Client: This site on a Bacteroidota muconolactone isomerase domain-containing protein mixes greasy helix and strand side chains with charged residues and a polar loop. How can a minibinder cover the grease while satisfying the polar groups?

Target: MKRVQVNIINYLNKITNLQELMPKEFAVVGQWKEQGILEHLYVKDDNTGAFLVFKDTDEARVKELISTLPMFKYFDNVVYSSTEMQF

Starting binder: MSVKEEMEEMLEELRKLIEEVKRRGLLSGEMIEFLEQMVEMMMEFAEEGPEEELKPLMIFLEEMIENFRRMLASS

Here is the predicted structure of the unmutated complex.
């Protein structure tokens, strides 16, 4: 089964309006989960970003979705990988 | 019960789960600090934020609560 993996590099201490943006960001993540296209979210242990796993979609669509995140302009980098789930 | 009151109850449940995860040493100190900060930000958002954003945020919170419940049940 196809998955799109997303590695977000993001440093929260550089975001001056984090109080406003973080709840709005997670509301968008919640919408994706409810829609069934977001399978997993991993927050990195050192708070330098997240990994997301999307299903039932393609890389072009995932790039569009990620670009709508309130914090997108603060991301240092985003790496997309199209993968095939083995187990 | 209102959407706001429901979200506040979920945040209190999440806070209790984070305290137990912290007590058992299941996550790094940095992750615990992030989670505690996140709960405080969401409490403020529940009080002052637009109601139409609360429901998607509550979906996110449900997933977090279930994750921590699973973590505690398996540890």
């Amino acid at each position: 089964m196809k998955r799109v993996q997303v590695n977000i590099i993001n440093y929260l201490n550089k975001i001056t309006n984090l109080q406003e943006l973080m709840p709005k960001e997670f509301a968008v993540v919640g919408q994706w989960k409810e829609q069934g296209i977001l399978e997993h979210l991993y927050v990195k242990d050192d708070n330098t970003g997240a990994f997301l796993v999307f299903k039932d979609t393609d890389e072009a669509r995932v790039k569009e979705l990620i670009s709508t995140l309130p914090m997108f302009k603060y991301f240092d980098n985003v790496v997309y990988s199209s993968t095939e789930m083995q187990f | 019960m209102s959407v706001k009151e429901e979200m506040e109850e979920m945040l209190e449940e999440l806070r209790k789960l984070i305290e137990e995860v912290k007590r058992r040493g299941l996550l790094s100190g940095e992750m615990i600090e992030f989670l505690e900060q996140m709960v405080e930000m969401m409490m403020e958002f529940a009080e002052e934020g637009p109601e139409e954003e609360l429901k998607p945020l509550m979906i996110f919170l449900e997933e977090m609560i279930e994750n921590f419940r699973r973590m505690l049940a398996s540890s």

Consultant: The starting design presents its second and third helices to the site. All structures and binding effects here are computed estimates, which only experiments could confirm.

Client: Take binder substitutions E30S and M42I. E30's backbone hydrogen-bonds to target N47, and M42 rests on target F26.

Consultant: The pair is expected to help and becomes the best design so far. S30 keeps that bond and adds one to target D45's backbone, while I42 shifts to target P23. Removing a negative charge beside the acidic loop may contribute.

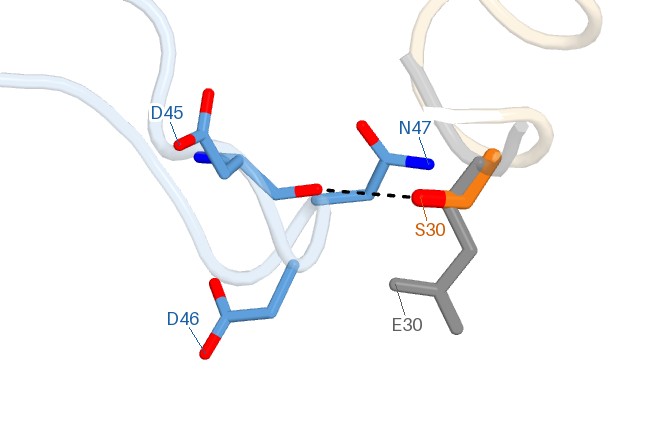
E30S near target D45, D46 and N47, with old side chains gray, new ones orange and target residues blue. These views use one predicted model apiece and draw its polar contacts as dashes; the text follows the consensus of the predictions, so the two can differ.

Client: From there, what about I42T and I59A? I42 touches target P23; I59, on the third helix, touches target G30 and E34.

Consultant: A large predicted loss. T42 only grazes P23 and A59 loses G30, so both probably leave too little hydrocarbon against the target.

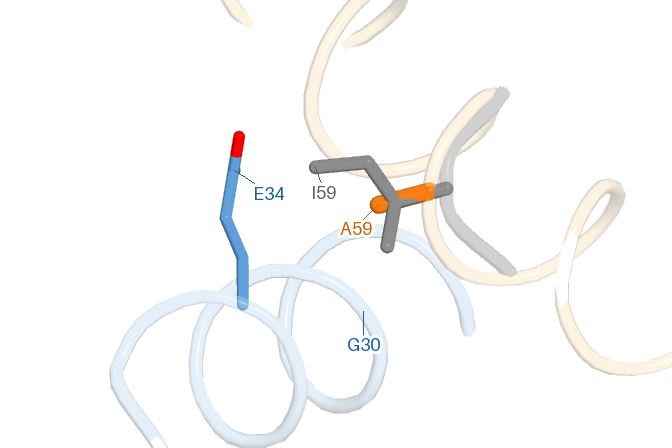
I59A with target G30 and E34.

Client: And E44N with L57W? E44 hydrogen-bonds to target Q19, and L57 lies against target F26 and A27.

Consultant: This variant is expected to be a far weaker binder, with no reliable placement. Tryptophan may be too bulky there, but no contacts are available to check.

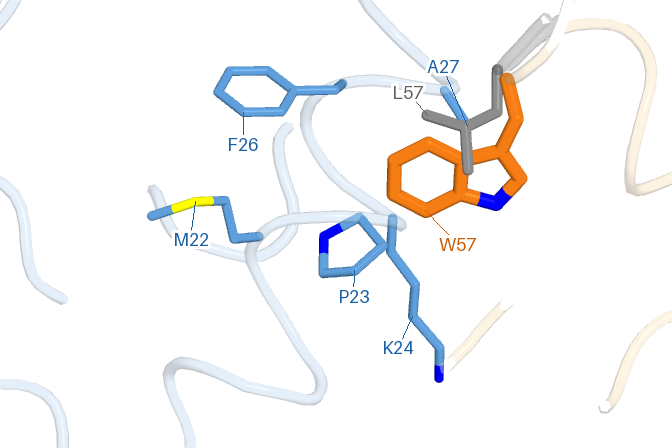
L57W overlaid on the earlier pose, near target P23, F26 and A27.

Client: M31Y and I42F replace side chains touching target V43 and P23, respectively. What happens?

Consultant: They are expected to hurt. Y31 adds target D45 and F42 adds target M22 and F26, but binder M38 loses F26 and binder F60 loses target V29. The rings may disturb neighboring packing.

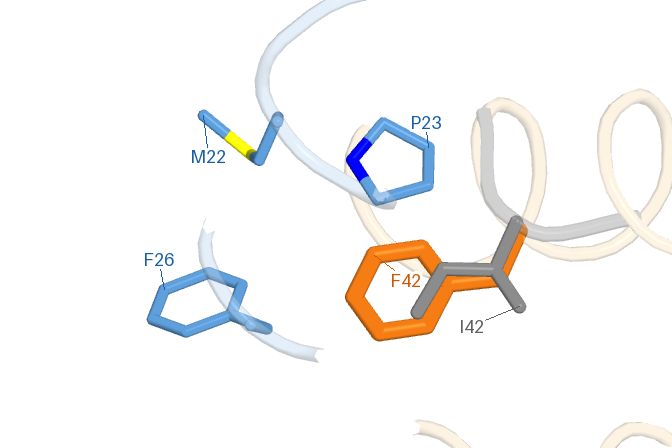
I42F with target M22, P23 and F26.

Client: What of F45I and E63R? F45 covers target P23 and K24, while E63 meets target K33.

Consultant: The predicted loss is large, and no convincing complex emerges. Isoleucine lacks the ring's broad face, and arginine could repel K33; either might be responsible.

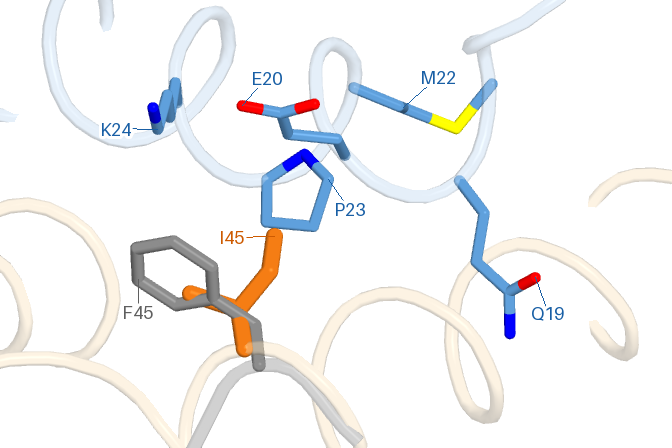
F45I overlaid on the earlier pose, near target P23 and K24.

Client: Suppose E44N, F45Q, P56V and E63D come together. The originals touch target Q19, P23/K24, A27/Q31 and K33, respectively.

Consultant: Expect a much weaker binder. Its position is uncertain; losing the F45 ring is one suspect among four changes.

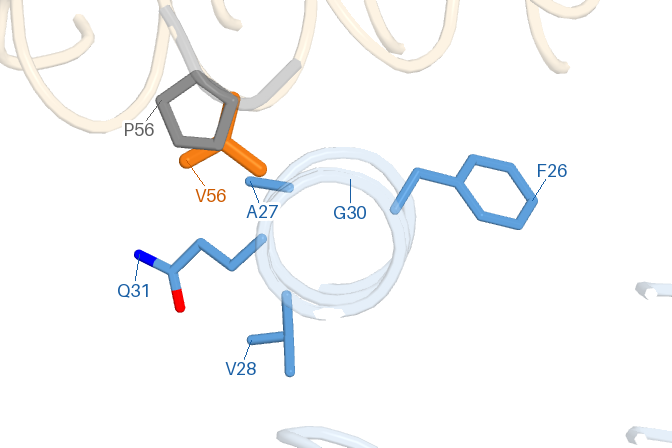
P56V overlaid on the earlier pose, near target A27 and Q31.

Client: How about E44D and E53S? E44 bonds to target Q19, and E53 brushes target K24 and A27.

Consultant: Predicted binding is essentially unchanged, so neither is kept. D44 hardly reaches Q19 and S53 just skims A27, suggesting that the hydrogen bond is dispensable.

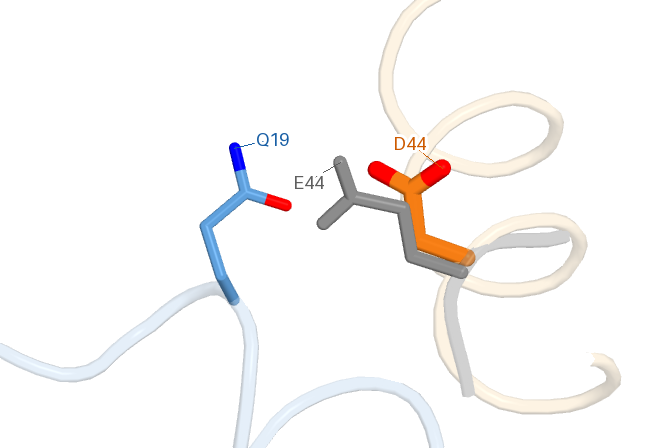
E44D with target Q19.

Client: Consider M38W and E44L. M38 sits on target M22 and F26, and E44 has its Q19 bond.

Consultant: Together they are expected to hurt badly. W38 also reaches target V43 and L44 leans on Q19, but binder I42 loses target P23. The bulky indole may displace its neighbors.

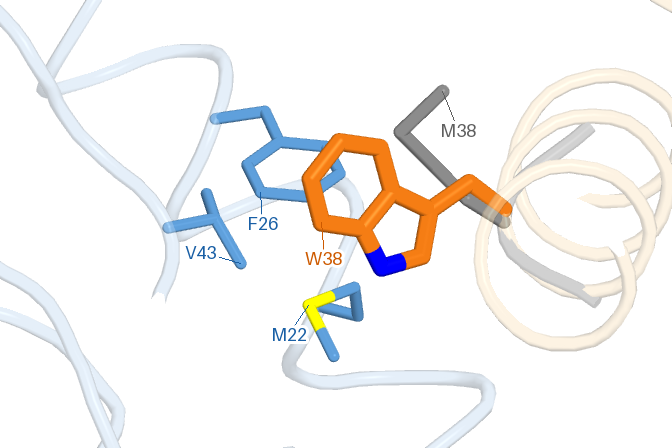
M38W with target M22, F26 and V43.

Client: What about E44S, E53D, I59M and F60W? E44 bonds to target Q19, E53 skims K24/A27, I59 contacts G30/E34, and F60 contacts F26/V29.

Consultant: That gives a steep predicted loss, without a dependable binding arrangement. Crowding by W60 is plausible but unproven.

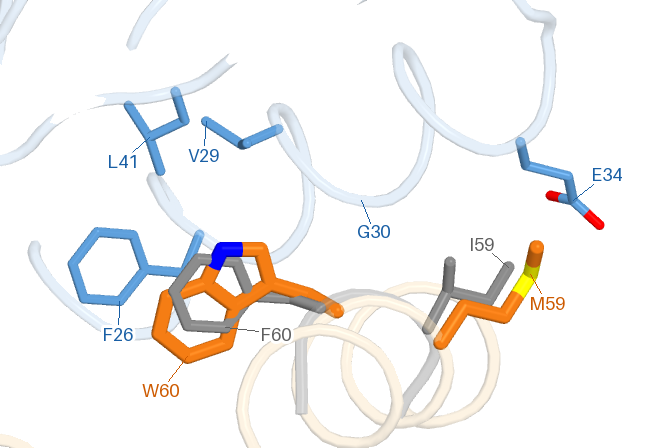
F60W and I59M overlaid on the earlier pose, near target F26, V29, G30 and E34.

Client: And F34L with E63R? Binder F34 nestles among target L12, M22 and V43; E63 adjoins target K33.

Consultant: A far weaker binder is expected, with its placement unresolved. Leucine may underfill the greasy patch, though E63R also appears in an earlier large loss.

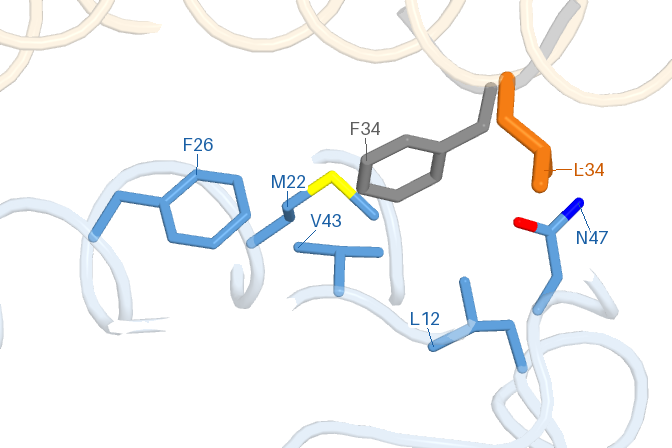
F34L overlaid on the earlier pose, near target L12, M22 and V43.

Client: Take M41L and P56G. M41 contacts target L18, Q19 and M22; P56 contacts target A27 and Q31.

Consultant: This is a predicted gain, and the new best design so far. Binder L41 keeps all three partners, G56 makes only light contact, and binder F34 regains target F26, although E44's hydrogen bond disappears. Leucine's lower flexibility or glycine's smaller size may improve the fit.

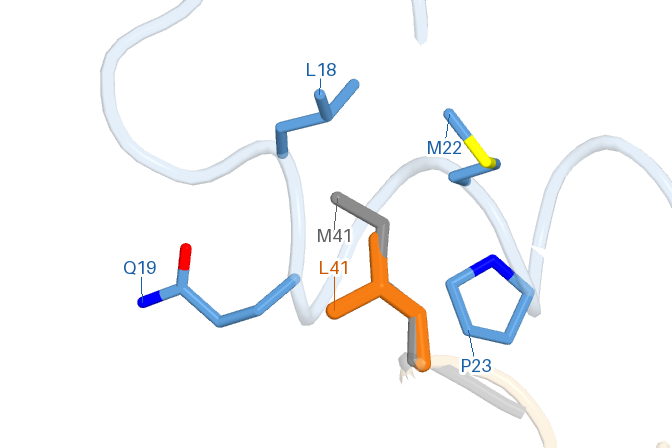
M41L with target L18, Q19, M22 and P23.

Client: On that design, what of E53W, L57R, I59L and F60A? The originals meet target K24, P23/F26/A27, G30/K33/E34 and F26/V29, respectively.

Consultant: They are expected to hurt severely, and no trustworthy pose results. Putting charge at 57 and removing the ring at 60 probably undermine the packing around F26.

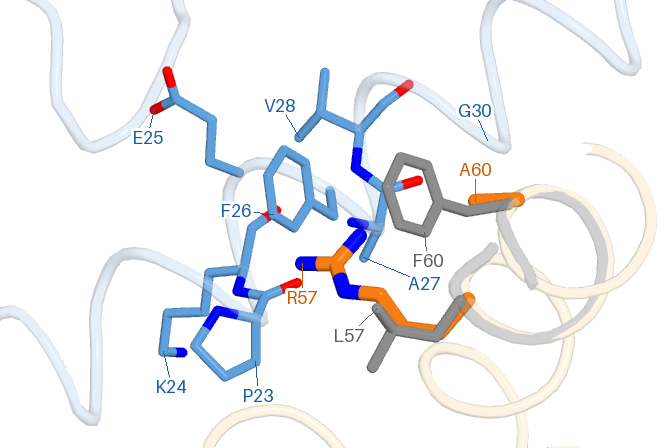
L57R and F60A overlaid on the earlier pose, near target P23, F26 and A27.

Client: How do M31K and L41N fare? M31 lies on target V43 and D45; binder L41 on target L18, Q19 and M22.

Consultant: The variant is expected to be a weaker binder. K31 hydrogen-bonds to target N47, but N41 retains only Q19, binder S30 loses its D45 bond, and binder F34 loses target F26 and V43. The new bond apparently cannot offset these losses.

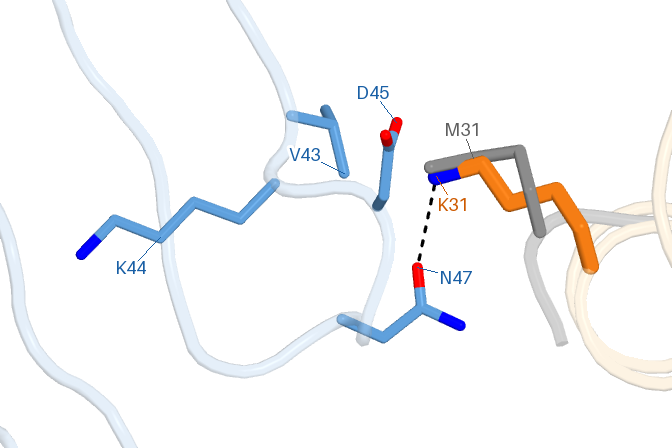
M31K with target V43, K44, D45 and N47.

Client: What about S28K, Q37L, E52K and M58I? Loop residue S28 grazes target D45, Q37 grazes L18, E52 grazes Q31, and M58 has no steady partner.

Consultant: These are expected to help, and all four join the best design so far. K28 forms a salt bridge with D45, while the others make slight or no target contact. The charge pair is the likeliest explanation, though it is not isolated.

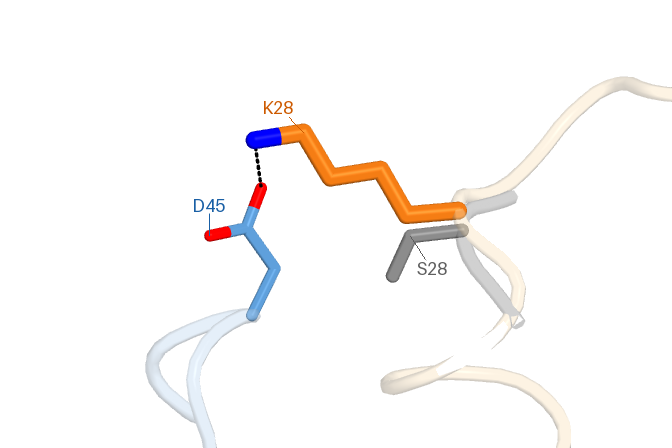
S28K with target D45.

Client: From there, M31S and I59V? M31 touches target V43 and D45; I59 touches target G30, K33 and E34.

Consultant: No real change is predicted, so neither carries forward. V59 keeps all three partners, while S31 merely brushes D45, suggesting that methionine's packing is not essential.

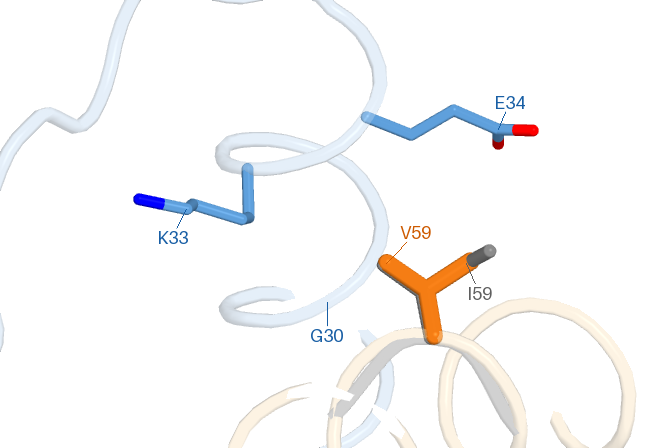
I59V with target G30, K33 and E34.

Client: And I59V with L72I? I59 has those same partners, and L72 has no consistent target contact.

Consultant: Predicted binding stays level, and neither is adopted. V59 preserves the contacts and I72 adds none, so valine seems large enough at 59.

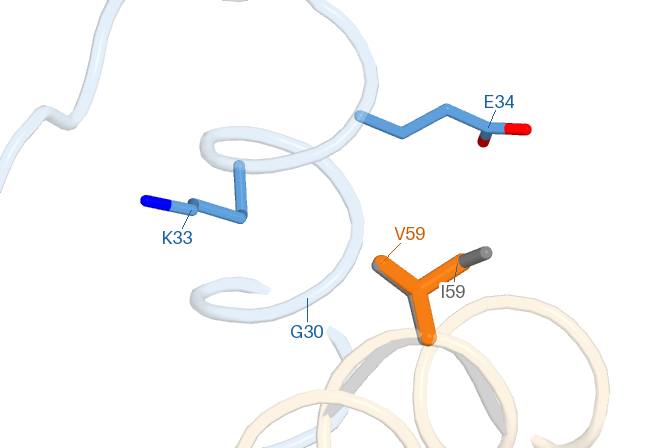
I59V beside target G30, K33 and E34.

Client: What of S30T and M31K? S30 bonds to target D45 and N47, and M31 rests on target V43 and D45.

Consultant: The result is a predicted loss. K31 bonds to target N47 and K44's backbone, but T30 loses the D45 bond, binder K28 loses its salt bridge, and binder F34 leaves target F26. The new bonds seem to come at the expense of better interactions.

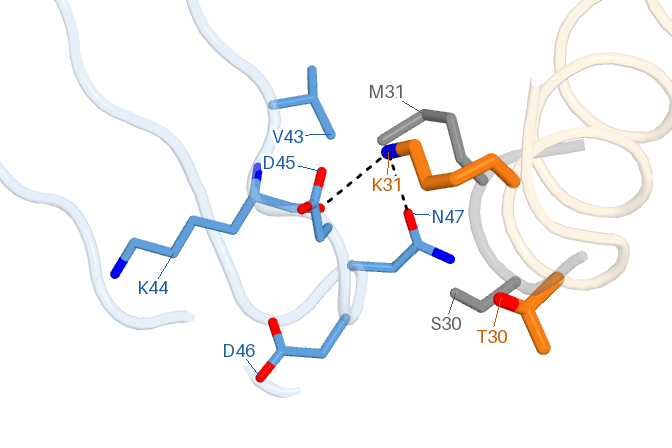
M31K and S30T with target V43, K44, D45 and N47.

Client: Which design is best overall?

Consultant: The one carrying S28K, E30S, Q37L, M41L, M42I, E52K, P56G and M58I. It has a confidently modelled interface and is expected to be a far stronger binder than the start.

Final binder: MSVKEEMEEMLEELRKLIEEVKRRGLLKGSMIEFLELMVELIMEFAEEGPEKELKGLIIFLEEMIENFRRMLASS

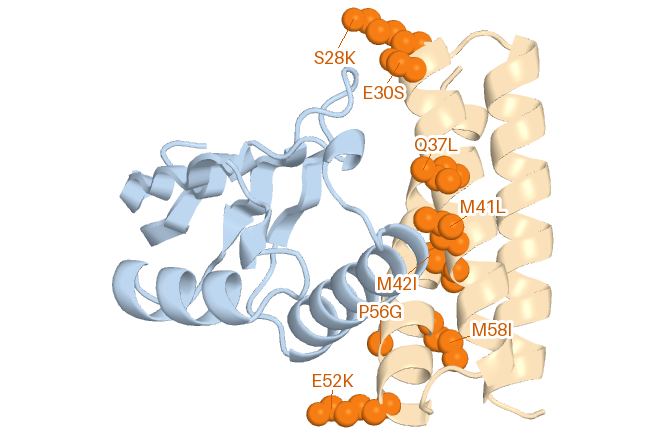
The final complex, with target pale blue, binder pale orange and changed side chains as orange spheres.

Client: So what does this target want?

Consultant: The predictions favor a fitted hydrophobic face over target M22, P23, F26 and their neighbors: binder phenylalanines at 34, 45 and 60, methionine at 38, leucines at 41 and 57, isoleucine at 42, and isoleucine or valine at 59. At the edges, they favor binder K28 and S30 against the target's D45 loop, and keeping binder E63 beside target K33. The bond from binder E44 looks optional.

They disfavor tryptophan within that face, small or polar replacements for its hydrophobic residues, lysine at binder position 31 and arginine at 63. Because the substitutions come in groups, each warning is an inference.